An aspartate in a surface loop lies at the heart of this site, flanked by other acidic residues and a few hydrophobic side chains. The target is a bacterial DUF2442 domain-containing protein, and the binder is a helical minibinder of 67 residues. All structures and binding outcomes here are computer predictions, not measurements.

Target: MYLAIKDVKPLEDYTLLLKFENNEERIFDVKPYLEIGKFKELKDKNLFESVRVSFDSIEWANQLDLDPELLYEKSYNKSVKRNI

Starting binder: QSEQFRLKQAFINFIKMVKKNGPIEKILKEGAIIHLEMAMSDEVSDELYLAFKNFLRLVRFLYRKMQ

Every change is made in the binder. Each variant is built on, and compared with, the current lead, which at first is the starting design.

## Positions 28 and 42

Would changing leucine 28 to lysine and aspartate 42 to asparagine hurt how this binder sticks? Yes, it is predicted to hurt badly. In helix 2, Leu28 rests against the target's Tyr2, whereas lysine pairs with the target's Glu69, which loses its salt bridge to binder Arg60. In the loop, neutral Asn42 gives up a salt bridge to the target's Lys40. Either change could be responsible.

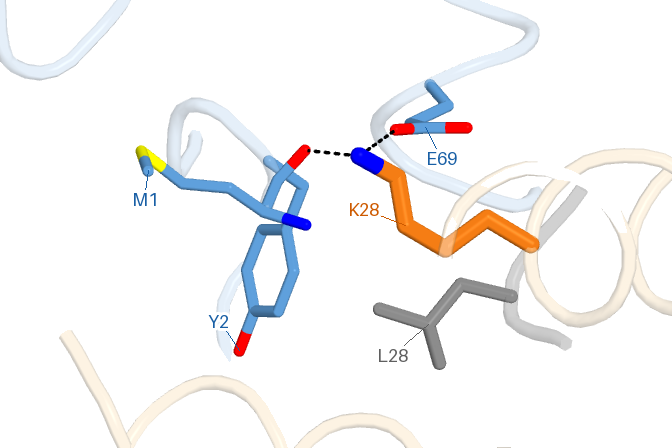
Leucine 28 to lysine near target Met1, Tyr2 and Glu69, with the old side chain gray, the new one orange and target residues blue. Dashes in these pictures mark polar contacts in a single prediction; some don't hold up in repeat predictions, and the text doesn't count them.

## Positions 28 and 50

With leucine 28 to tyrosine and leucine 50 to tyrosine, does the binder hold on less or more avidly? Less avidly, by prediction. Tyr28 still meets the target's Tyr2 and adds Met1. Tyr50, in helix 3, stays against the target's Gln63 and adds a hydrogen bond to the backbone of Asn62. These added contacts do not explain the decline.

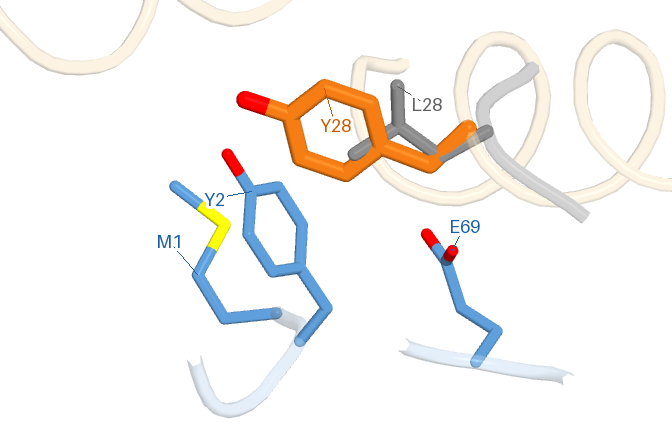
Leucine 28 to tyrosine, with target Met1, Tyr2 and Glu69.

## Positions 29 and 46

Does changing lysine 29 to arginine and aspartate 46 to asparagine damage the interface? No, predicted binding benefits, and this variant becomes the current lead. Lys29 in helix 2 has no lasting contact, but arginine forms a salt bridge with the target's Glu73. Asn46 in helix 3 surrenders the aspartate's bridge to the target's Lys38. The new pairing may outweigh the lost one, though neither change is tested alone.

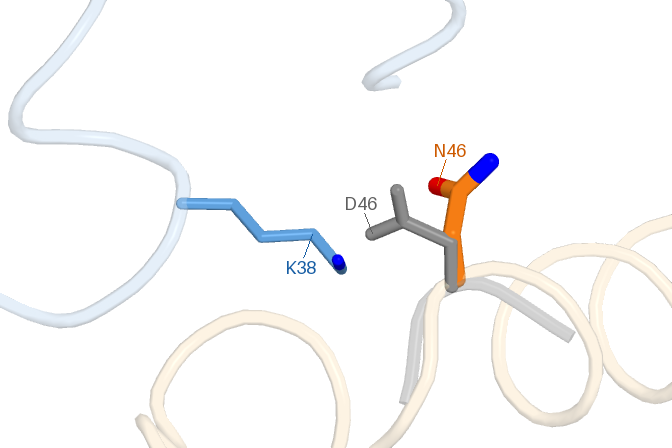
Aspartate 46 to asparagine, with target Lys38.

## Positions 57, 64 and 67

Do arginine 57 to serine, arginine 64 to tryptophan and glutamine 67 to isoleucine make a better or a worse binder? A worse one, as modelled. In helix 3, Ser57 lacks the length and charge to bridge to the target's Glu59 and Asp65. Trp64 stays against the target's Tyr2 but loses bridges to Glu21 and Asp56, while the terminal Ile67 leaves the target's Met1. Removing positive charge from an acidic surface is a plausible cause.

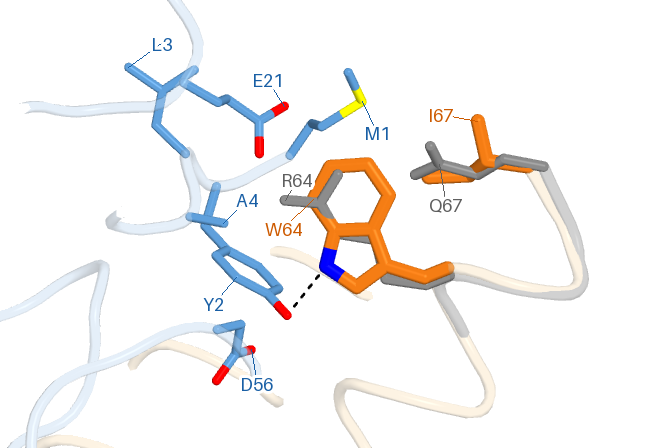
Arginine 64 to tryptophan and glutamine 67 to isoleucine, with target Met1, Tyr2, Glu21 and Asp56.

## Position 32

Could changing alanine 32 to methionine weaken the interaction? Unlikely; it is predicted to strengthen it, and the change is carried forward. From helix 2, alanine reaches only the target's Asp67, while methionine also lies against Glu69 and Leu70. The longer, flexible nonpolar side chain probably fills space that alanine leaves empty.

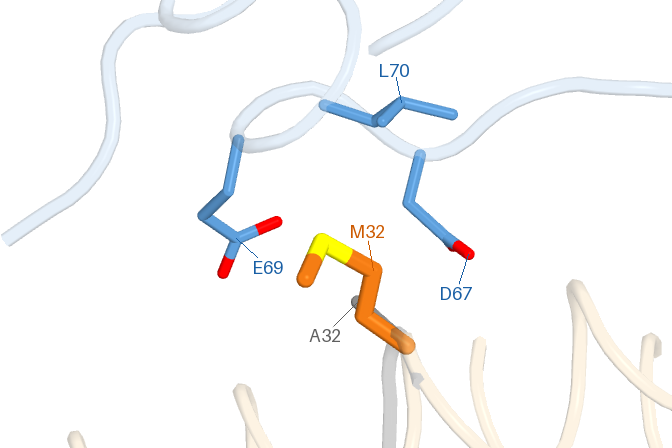
Alanine 32 to methionine, with target Asp67, Glu69 and Leu70.

## Positions 25, 60 and 64

Do glutamate 25 to lysine, arginine 60 to alanine and arginine 64 to glutamate improve, impair or maintain binding? They are expected to impair it severely. Lys25 in helix 2 loses a hydrogen bond to the backbone of the target's Met1. In helix 3, Ala60 drops salt bridges to the target's Asp67 and Glu69, and Glu64 drops the one to Glu21. Both merely graze the target's Tyr2, so this end of the interface loses packing as well as charge pairing.

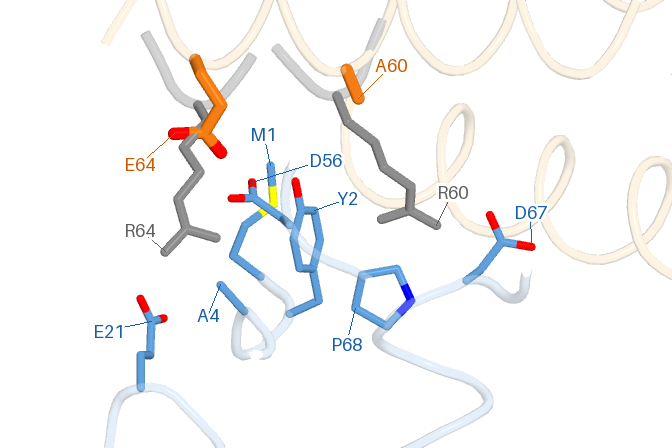
Arginine 60 to alanine and arginine 64 to glutamate, with target Tyr2, Glu21, Asp67 and Pro68.

## Positions 24, 40 and 64

Would isoleucine 24 to threonine, methionine 40 to glutamate and arginine 64 to lysine hurt binding? No, they are predicted to help, and all three enter the current lead. Loop position 24 makes no lasting contact either way. Glu40 in helix 2 lies against the target's Ile36 and Phe39, as methionine does. Lys64 preserves the contacts with the target's Tyr2 and Glu21. Elsewhere, the target's Glu69 trades binder Arg60 for Arg29, and Arg60 picks up the target's Asp56. This rearrangement may help, but no single change can be credited.

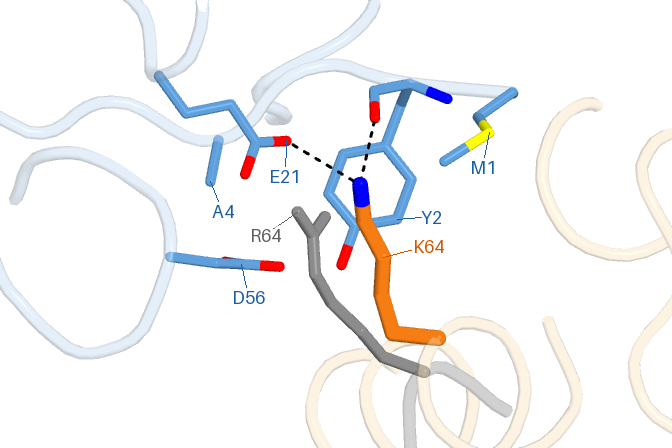
Arginine 64 to lysine, with target Tyr2, Glu21 and Asp56.

## Position 49

Does the tyrosine 49 to phenylalanine variant bind less or more avidly? About equally, by prediction, so the lead keeps tyrosine. Either ring, projecting from helix 3, sits against the target's Lys38 and Leu64. Phenylalanine loses the hydrogen bonds to the target's Asp65, which suggests that the hydroxyl adds little.

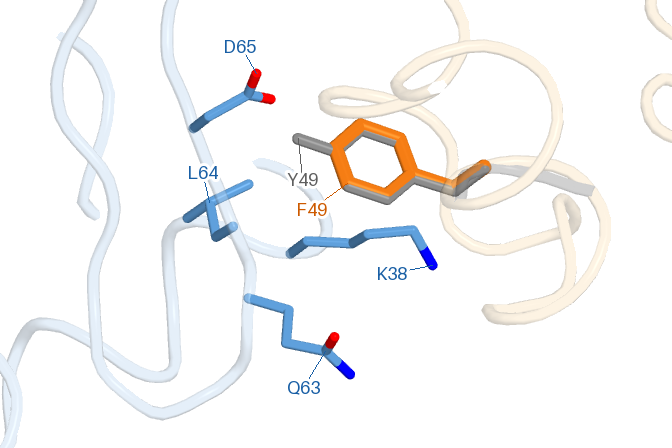
Tyrosine 49 to phenylalanine, with target Lys38, Leu64 and Asp65.

## Position 53

Does changing lysine 53 to phenylalanine damage the interface? Yes, predicted binding suffers greatly. From helix 3, lysine forms a salt bridge with the target's Glu59 and a hydrogen bond to the backbone of Gln63. Phenylalanine makes neither, placing an uncharged ring against the target's Glu59 and Asp65. Binder Arg57 also loses its bridge to that aspartate. This spot seems to need a positive, hydrogen-bonding tip.

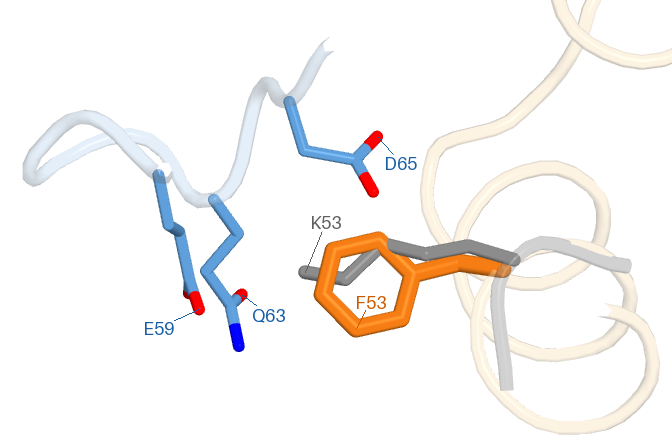
Lysine 53 to phenylalanine, with target Glu59, Gln63 and Asp65.

## Positions 39, 46 and 60

Do alanine 39 to glutamate, asparagine 46 to tryptophan and arginine 60 to alanine make a better or a worse binder? A much worse one, as modelled. Glu39 in helix 2 keeps its backbone hydrogen bond to the target's Lys38 but brings negative charge close to Asp65. Ala60 forfeits bridges to the target's Asp56 and Asp67. Trp46 gains packing against the target's Lys38, Glu41 and Asn62, apparently too little to compensate.

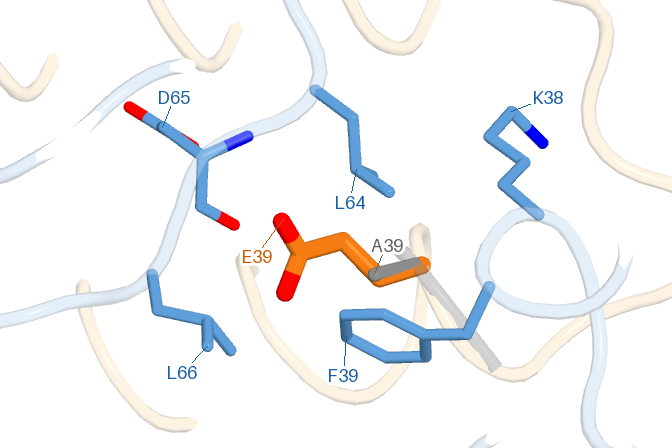
Alanine 39 to glutamate, with target Lys38, Phe39, Leu64 and Asp65.

## Positions 39 and 45

Could alanine 39 to tyrosine and serine 45 to glutamate weaken the interaction? Yes, they are predicted to weaken it. Tyr39 adds packing on the target's Leu64 and hydrogen bonds to Asp65, while loop residue Glu45 loses serine's faint contact with the target's Lys38. Binder His35 and Leu36 lose packing, however, so the large ring may be crowding its neighbors.

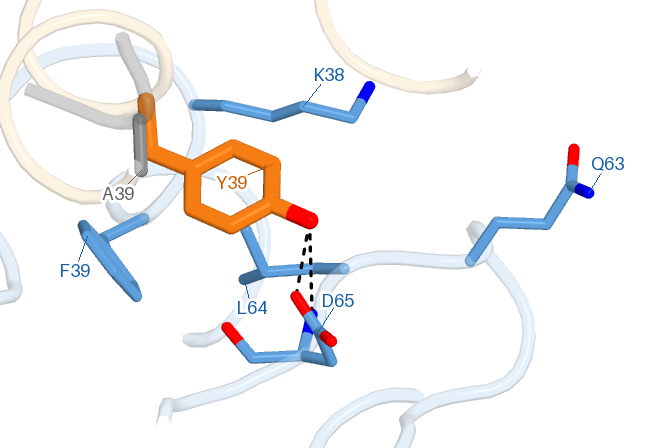
Alanine 39 to tyrosine, with target Lys38, Phe39, Leu64 and Asp65.

## Positions 44, 46 and 60

Do valine 44 to alanine, asparagine 46 to lysine and arginine 60 to glutamate improve, impair or maintain binding? They are expected to impair it sharply. Ala44 retains the loop's backbone hydrogen bond to the target's Lys38, and Lys46 gains a bridge to the target's Glu41. Glu60, though, replaces arginine's salt bridges with a like charge beside the target's Asp67. That repulsion is a likely contributor.

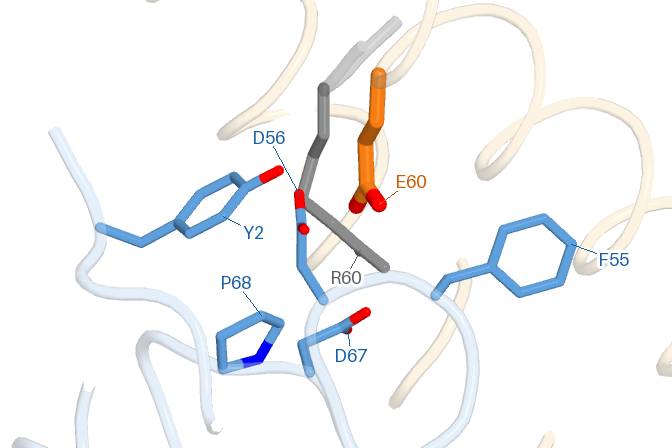
Arginine 60 to glutamate, with target Tyr2, Asp56, Asp67 and Pro68.

## Position 53 again

Would changing lysine 53 to isoleucine hurt how the binder sticks? Yes, it is predicted to hurt a great deal. The short, branched side chain scarcely reaches the target's Gln63 and Asp65, and the bridge to Glu59 disappears. As with phenylalanine, hydrophobic bulk seems no substitute for lysine's charged amine.

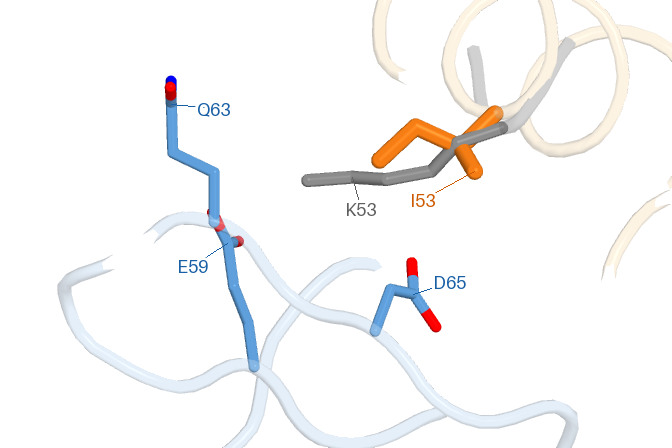
Lysine 53 to isoleucine, with target Glu59, Gln63 and Asp65.

## Positions 57 and 64

With arginine 57 to glutamate and lysine 64 to phenylalanine, is binding less or more avid? Less avid, by prediction. Glu57 still lies on the target's Phe55, but loses the bridges to Glu59 and Asp65 and brings a like charge near the latter. Phe64 loses the bridge to the target's Glu21 and only brushes Tyr2. Both changes probably worsen the charge match.

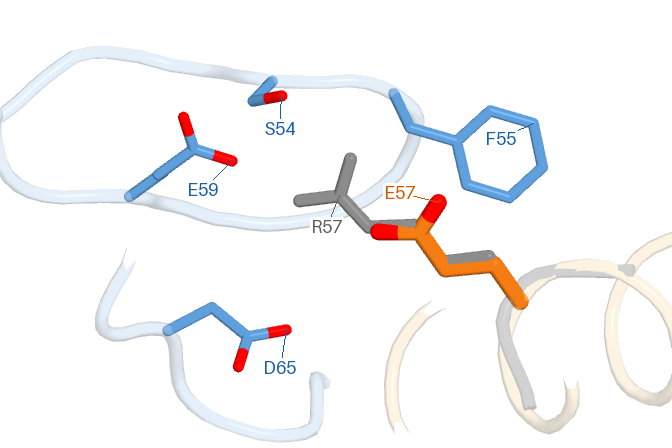
Arginine 57 to glutamate, with target Ser54, Phe55, Glu59 and Asp65.

## Positions 39 and 63

Do alanine 39 to arginine and tyrosine 63 to tryptophan damage the interface? Yes, predicted binding suffers heavily. Arg39 gains salt bridges to the target's Asp65 and Asp67, and Trp63 in helix 3 keeps tyrosine's contacts with the target's Met1 and Tyr2. Yet binder His35 loses its packing on the target's Asp65 and Leu66, and binder Arg29 loses a bridge. Crowding at 39 is again possible, though the tryptophan could share the blame.

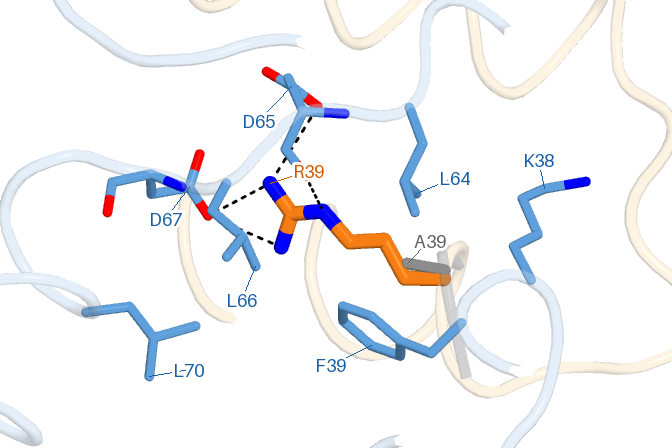
Alanine 39 to arginine, with target Phe39, Asp65, Leu66 and Asp67.

## Position 61

Does changing phenylalanine 61 to histidine make a better or a worse binder? Neither; predicted binding stays comparable, and the lead is unchanged. Both rings, near the end of helix 3, rest on the target's Phe55, so this contact seems to tolerate a more polar ring.

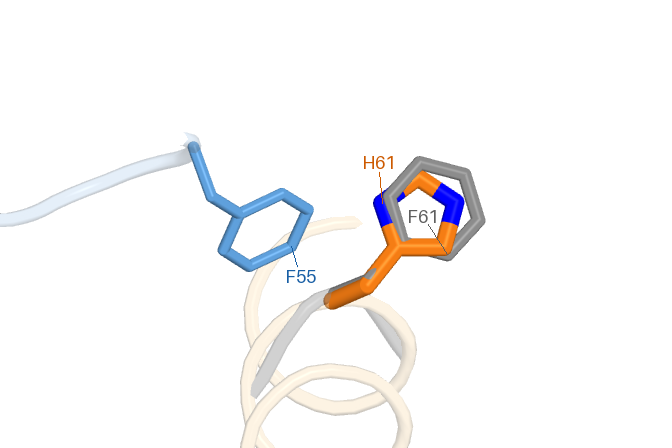
Phenylalanine 61 to histidine, with target Phe55.

## What the target wants

The best design overall carries Thr24, Arg29, Met32, Glu40, Asn46 and Lys64. It is predicted to bind far better than the starting design, with a confidently modelled interface.

Final binder: QSEQFRLKQAFINFIKMVKKNGPTEKILREGMIIHLEMAESDEVSNELYLAFKNFLRLVRFLYKKMQ

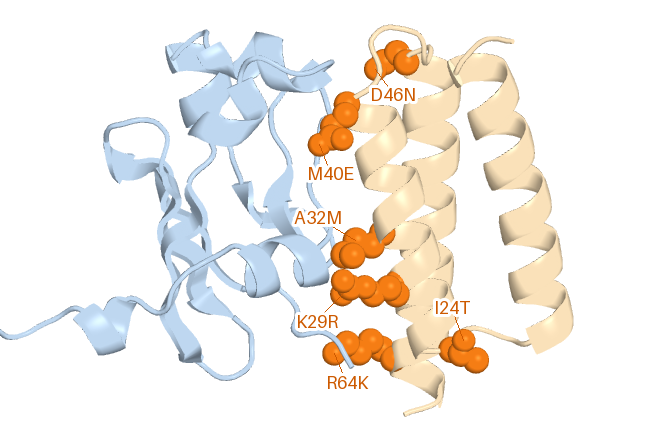
The final complex, with the target pale blue, the binder pale orange and side chains that differ from the start as orange spheres.

The predictions favor long, positive side chains along helix 3, facing the target's acidic residues. The clearest case is binder Lys53, paired with the target's Glu59. Arg57, Arg60 and either lysine or arginine at 64 also appear important, although their evidence comes from combined changes. In helix 2, the predictions favor methionine at 32 against the target's Leu70 and, less certainly, arginine at 29, leucine at 28 and a small alanine at 39. Position 49 accepts tyrosine or phenylalanine, and 61 accepts phenylalanine or histidine.

The predictions argue against hydrophobic replacements at 53, negative charge near the target's Asp65 and Asp67, and bulk at 39, even when it brings new hydrogen bonds or salt bridges.